Target, holo-[acyl-carrier-protein] synthase from Candidatus Kaiserbacteria: MGKIAAPLGIGVDIEEIKRFRGKKLPRDERFLKTIFTPRELTYCFGKSDPGSHLAARFAAKEAAWKALTAAKKLNSHLAPFLRDVEILNETNGVPRMTFFSPKLRMRSASVSLAHSRTYAIAIVCVS

Starting design, a 63-residue minibinder: MKKITLEDLVKFLKEQGLDEIADIIVDQFEGVKEKLDDDESEEEYDELLSEFAKNVKKMLKNQ

This is the structural model for those sequences.
Amino acid sequence: MGKIAAPLGIGVDIEEIKRFRGKKLPRDERFLKTIFTPRELTYCFGKSDPGSHLAARFAAKEAAWKALTAAKKLNSHLAPFLRDVEILNETNGVPRMTFFSPKLRMRSASVSLAHSRTYAIAIVCVS
Amino acid sequence: MKKITLEDLVKFLKEQGLDEIADIIVDQFEGVKEKLDDDESEEEYDELLSEFAKNVKKMLKNQ
């Protein structure tokens, strides 16, 4: 295996899925919109277990925040950052992370997600 | 297919010069492991870790 070029920053986050299990639209829309974009909500609530998909995206957003903060490319708090990033799956199922903030739009990020019954985990590499 | 252990993932990351990330991953999974209290949750932990490790290796190889 060849050497891997070092990314600008890497972040990892694990979240309990129960934090999002039982969330419903429209009942929980106000809370969920503080974290997720409308497209993310449409995607996640189209799944049989929305909670696991919501938790994975929240974990990915926290992982991205850690990666960018560690690389000193971001100094904001987590909360306002959550809506500046979006994770959607391409048609082949591969997750794609997009930043909306003007200062971050030129950044590229790779994201990988996994989940079990209880936990979701994400890793984000920013370059 | 063989399950990938935390030790396997840590070894891989250190070989790539990503020791700080390996330490972060260890801390995250140790926190989960401390909450395990039966065989089912231990099996869930092993499966999550193996899936995560496979995905990390794939992601880093495609960088």

The site is a face of the target's β-sheet, including V12, I14, I121 and I123, flanked by its N-terminal segment and its S116–T118 loop. The binder lays helices 2 and 3 across the sheet, while helix 1 meets target I4. All structures and binding outcomes here are computed predictions, with no assay behind them. Every mutation is in the binder, and each mutant is built from and compared with the current lead, initially the starting design.

What does I24→L/I25→Y/Q28→S/M59→T do? It comes out far behind in the prediction. Binder I24 and I25 originally cover target V12, Q28 hydrogen-bonds to the target I14 backbone, and M59 spans target S110–S112, I123 and C125. The mutant has no dependable pose, and the loss cannot be assigned to one mutation.

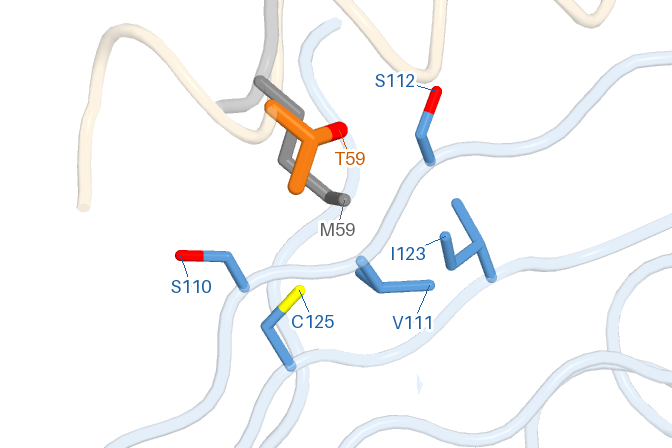
M59→T overlaid on the earlier pose near target S110–S112, I123 and C125, with the old side chain gray, the new one orange and target residues blue. Only one of the repeated predictions is pictured each time, with dashes for its possible hydrogen bonds; some don't hold up in repeat predictions, and the text doesn't count them.

How does F29→R fare? It ranks worse. The phenylalanine, in helix 2, rests on target I14 and I121. The mutant cannot be placed with confidence, plausibly because those isoleucines offer nothing to compensate a buried charge.

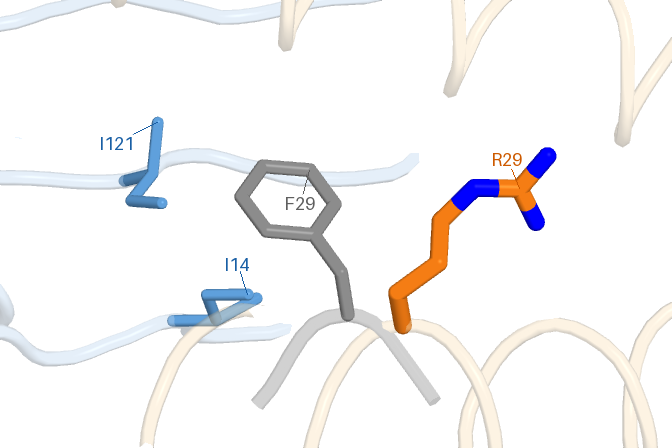
F29→R overlaid on the earlier pose beside target I14 and I121.

What about K35→R? Predicted binding is essentially unchanged. Arginine preserves this helix 2 position's salt bridge with target E16 and adds a hydrogen bond to target Y119. Either positive side chain seems adequate, and the current lead keeps lysine.

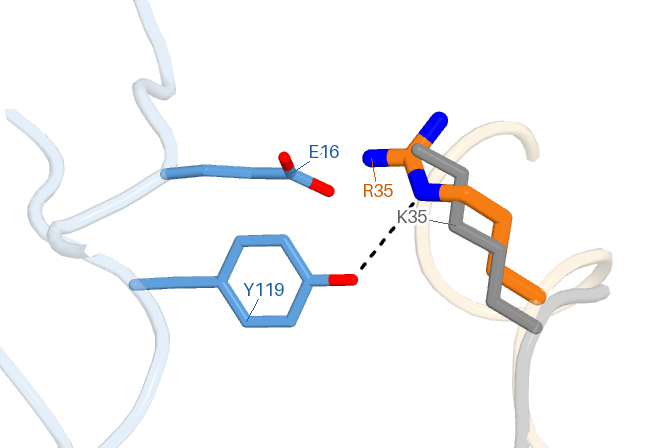
K35→R with target E16 and Y119.

Where does Q28→L/E44→D/F52→Y/Q63→V land? It falls behind in the prediction, with its pose uncertain. Leucine and valine cannot make the side-chain hydrogen bonds of binder Q28 and Q63 to target I14 and S110. Aspartate shortens the reach toward the target loop, and tyrosine brings a hydroxyl near target I121 and I123. Any of these could contribute.

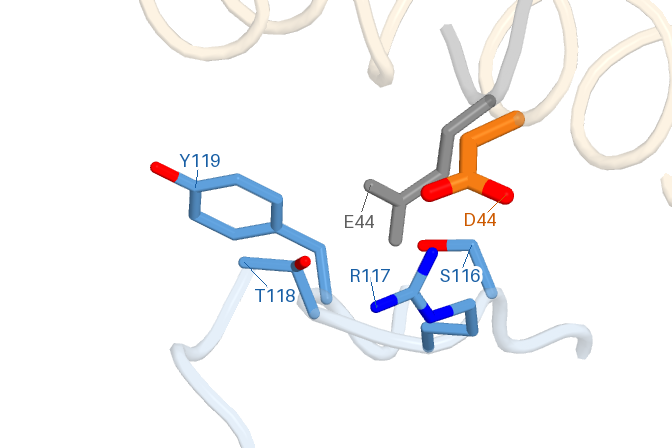
E44→D beside target S116, R117, T118 and Y119.

What happens with E44→S? This is predicted to diminish binding. The glutamate, in helix 3, hydrogen-bonds to target S116 and T118 and to the loop backbone, and forms a salt bridge with target R117. No reliable pose emerges with serine, which probably lacks the length and charge to hold this network together.

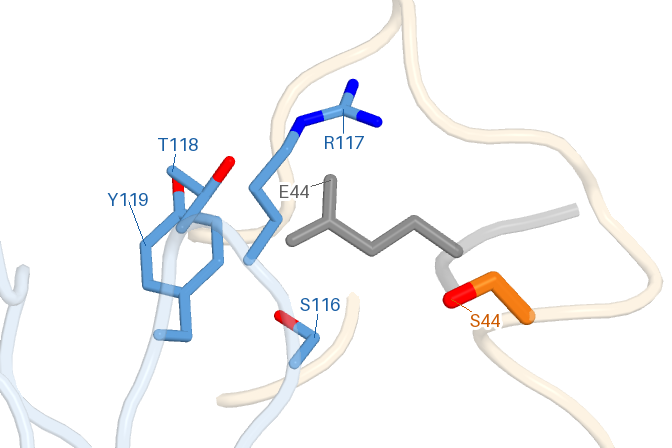
E44→S beside target S116, R117, T118 and Y119.

Does I24→M make a difference? It ranks about level with the current lead. In helix 2, isoleucine's contact with target V12 gives way to methionine's with target G11. This looks like an even trade, and it is not carried forward.

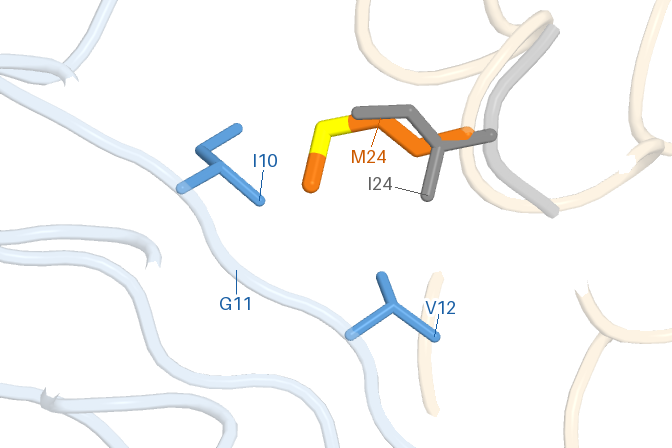
I24→M with target I10, G11 and V12.

How does Q28→D/K35→E/N55→M/M59→R compare? It ranks worse, and its placement is unresolved. Binder position 35 now has the same charge as its former partner, target E16. Methionine cannot repeat binder N55's hydrogen bond to the target L113 backbone, and positions 28 and 59 bring charges toward nonpolar patches. These possible costs cannot be separated.

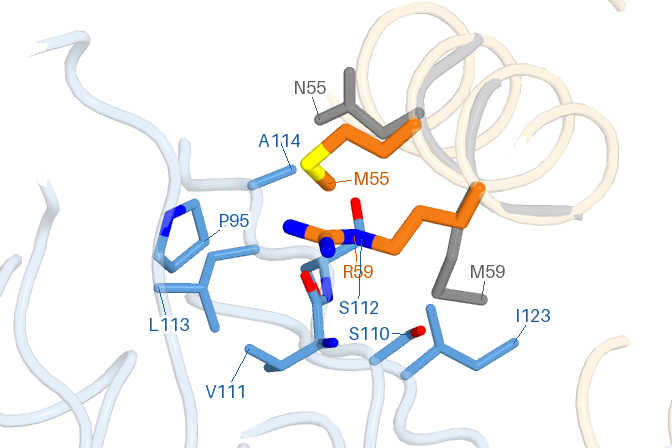
M59→R and N55→M overlaid on the earlier pose near target S110–A114 and I123.

What is the effect of L48→Y? The mutant comes out behind in the prediction. Leucine, in helix 3, fits against target A114, H115, S116 and I121. The model settles on no clear pose with tyrosine, whose rigid ring may be too bulky for this spot.

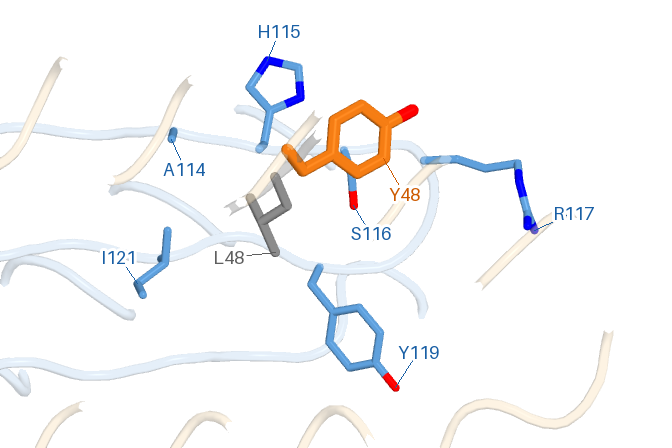
L48→Y overlaid on the earlier pose near target A114, H115, S116 and I121.

And F52→R? Binding is predicted to diminish. Phenylalanine reaches from helix 3 onto target I121 and I123, whereas the mutant lacks a trustworthy pose. A charged group is probably a poor substitute for a ring on this oily surface.

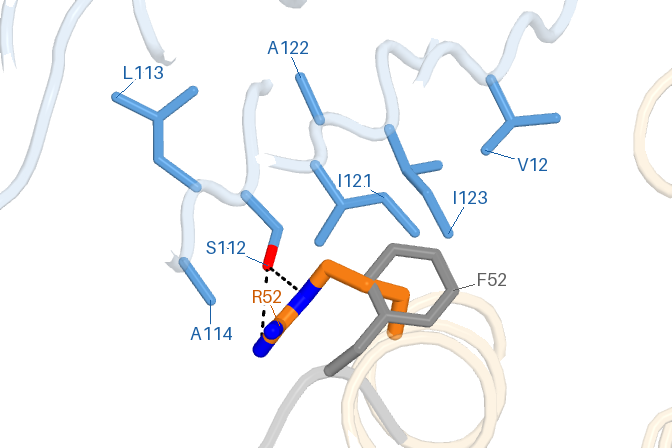
F52→R near target V12, A114, I121 and I123.

What comes of L18→K? It ranks worse, with no well-defined pose. This binder loop leucine only grazes target P7, so its contacts do not explain the loss. It may help support the binder's own fold.

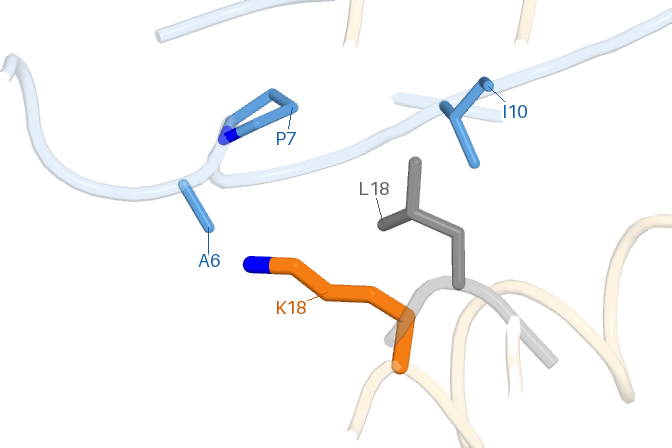
L18→K near target A6, P7 and I10.

How does N55→L perform? The prediction hardly moves. This helix 3 position exchanges a hydrogen bond to the target L113 backbone for packing on target S112 and I123, while binder L48 loses touch with target A114 and H115. Gains and losses appear to cancel, and asparagine stays.

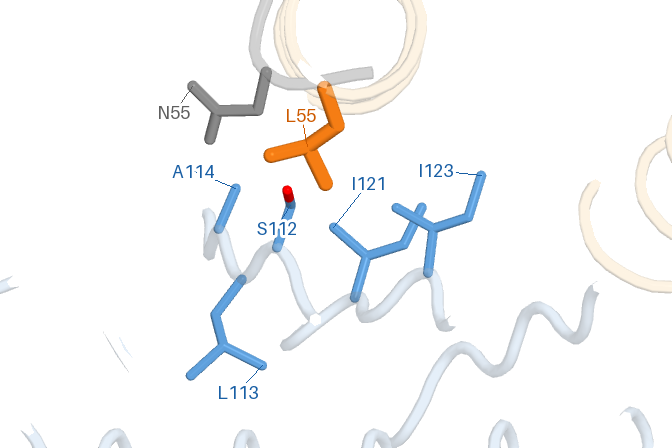
N55→L with target S112, L113, A114, I121 and I123.

What does F29→L do? It is predicted to boost binding greatly and becomes the current lead. Leucine keeps the contact with target I14 but drops target I121. Elsewhere, binder L18 reaches target I4, binder I21 reaches target P7, and binder Q28 leaves target I14 to hydrogen-bond with target K66, while binder I25 loses target V12. A smaller side chain that, unlike arginine, remains nonpolar may let the helices settle more comfortably.

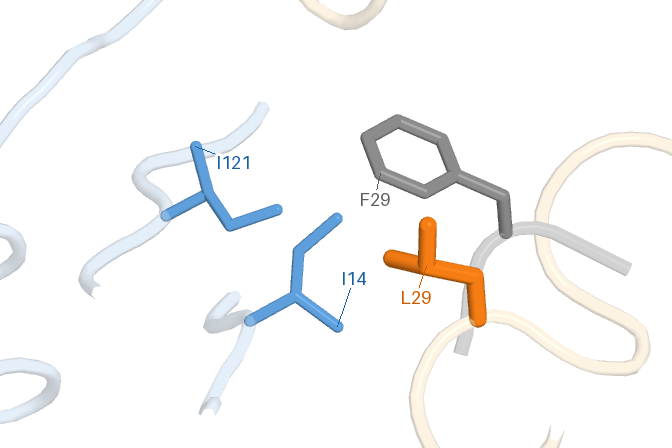
F29→L beside target I14 and I121.

Where does F12→W rank? It comes out ahead in the prediction and takes over as the current lead. Both rings pack from helix 1 onto target I4, and binder Q16 loses its hydrogen bond to that residue's backbone. The broader tryptophan may cover the isoleucine better, though no new contact accounts for the gain.

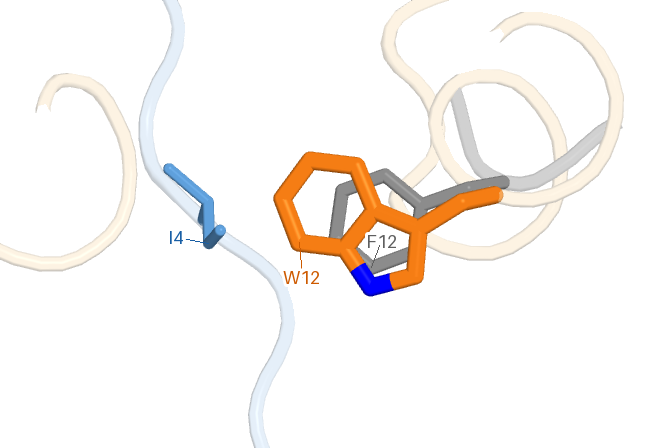
F12→W beside target I4.

Does Q16→N matter? It ranks about the same and is not kept. The shorter amide in helix 1 still touches target I4, although binder L60 no longer does. Either amide length seems tolerable here.

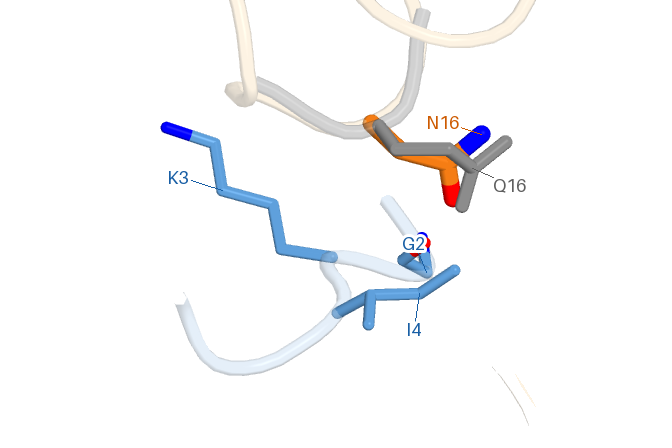
Q16→N near target G2, K3 and I4.

What follows from F52→N? The mutant ranks far worse. In the current lead, phenylalanine covers target V12, I121 and I123, but asparagine reaches only the latter two. Binder Q28 moves from target V12 and K66 toward target I10 and G11, and binder L29 loses target I14. A small polar group probably leaves this hydrophobic center poorly filled.

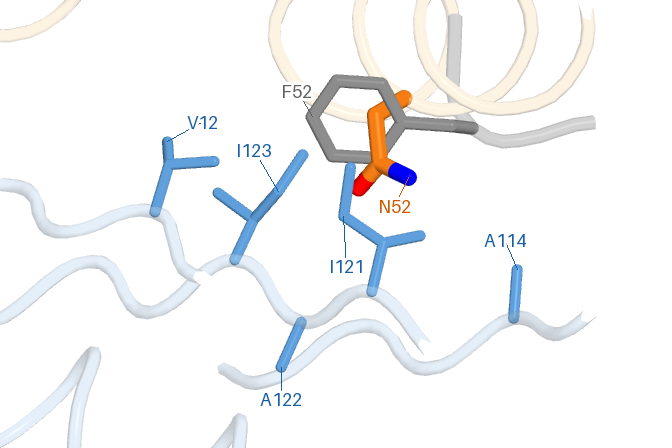
F52→N near target V12, A114, I121 and I123.

How does I24→M fare in the current lead? Here it is predicted to diminish binding. Isoleucine only brushes target I10 and V12, whereas methionine packs on target I10 and A70. However, binder Q28, V32 and L48 lose contacts with target K66, Y119 and S116, respectively. The earlier tie suggests that methionine's effect depends on the surrounding design.

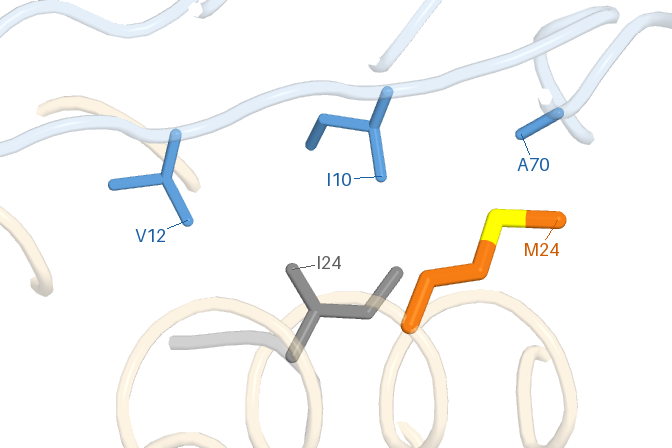
I24→M with target I10, V12 and A70.

What about Q16→N/I21→M/Q28→A/L49→V? It ranks better, and all four mutations enter the current lead. Binder N16 makes a backbone-to-backbone hydrogen bond with target I4, and M21 adds target I123 to the existing P7 and I10 contacts. Binder A28 gives up the hydrogen bond to target K66 but sits on target V12 and I14, while position 49 has no steady contact before or after. Binder E20 and I24 also gain target I10, though some helix 3 contacts lapse. Closer packing of helix 2 may explain the gain, but no single mutation can be credited, and Q16→N alone was neutral.

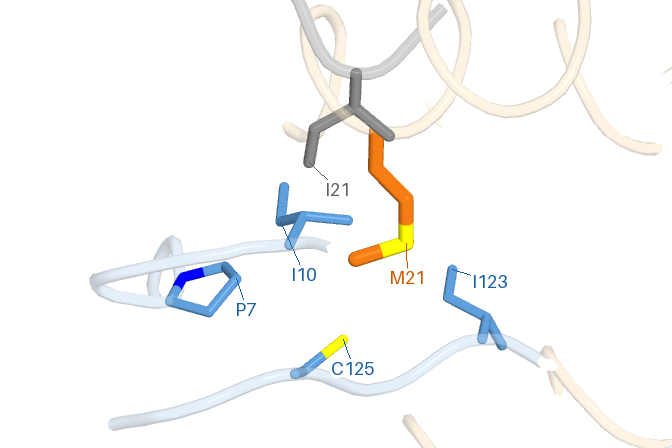
I21→M with target P7, I10, I123 and C125.

What results from N16→D/M21→K/E51→H/F52→M? It comes out far behind in the prediction, and the pose shifts. Binder D16 lets go of target I4, and K21 trades target P7, I10 and I123 for L8. In helix 3, H51 scarcely reaches target A114, and M52 loses it while retaining I121 and I123. New charges beside nonpolar residues may be costly, but the mutations are not isolated.

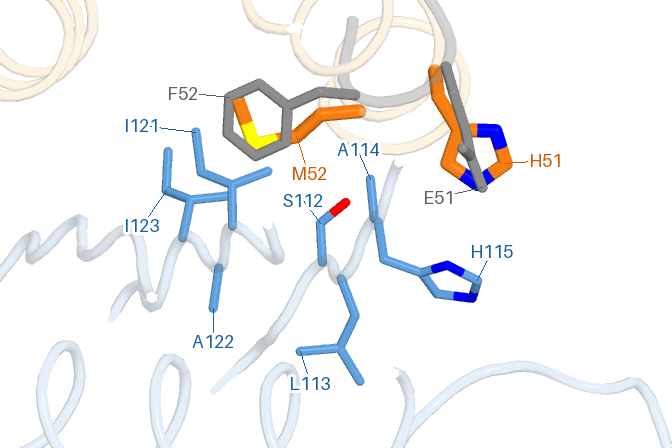
F52→M and E51→H near target A114, I121 and I123.

How does N16→E/K35→M/E44→L/F52→W turn out? It is predicted to diminish binding sharply. Binder W52 spreads further than phenylalanine, adding target V12, L113 and A122. Yet binder M35 loses the salt bridge to target E16, L44 forfeits the polar network with target S116–T118, and position 16 loses its backbone hydrogen bond to target I4. The lost polar contacts probably outweigh any benefit of the larger ring, whose own effect remains unknown.

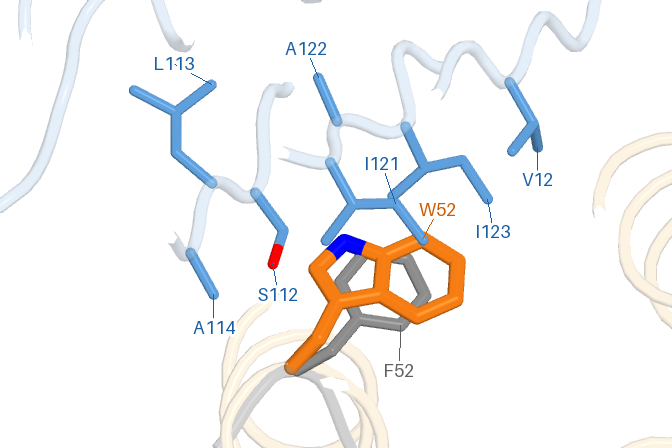
F52→W near target V12, L113, A114 and I121–I123.

The best design overall carries F12→W/Q16→N/I21→M/Q28→A/F29→L/L49→V. It ranks far better than the start and has a confidently predicted interface.

Its sequence is: MKKITLEDLVKWLKENGLDEMADIIVDALEGVKEKLDDDESEEEYDELVSEFAKNVKKMLKNQ

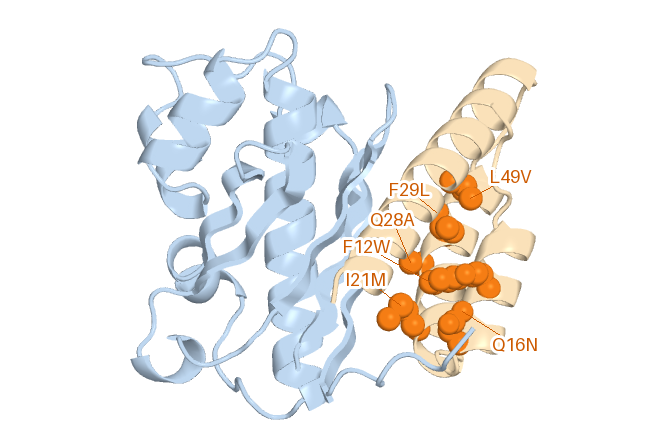
The final complex, with the target pale blue, the binder pale orange and side chains that differ from the start as orange spheres.

For this target, the predictions favor a well-fitted nonpolar center. Binder positions 29, 48 and 52 cover the sheet around target I14, A114, I121 and I123, with leucine preferred at 29 and 48 and phenylalanine at 52. Avoid arginine at 29 or 52, asparagine at 52 and tyrosine at 48. Bulk is useful only in places: the smaller leucine is favored at 29, but the larger tryptophan at 12, against target I4. Keep binder L18 and I24. Binder M21 and A28 extend the packing, though their support comes only from a combined mutant.

Around that center, the predictions favor matched polar partners. Keep glutamate at binder position 44 for the target's S116–T118 loop, and lysine or arginine at 35 opposite target E16. Positions 16 and 55 allow some latitude, but extra contacts that come at the expense of the central packing or these charged pairs are unlikely to improve predicted binding.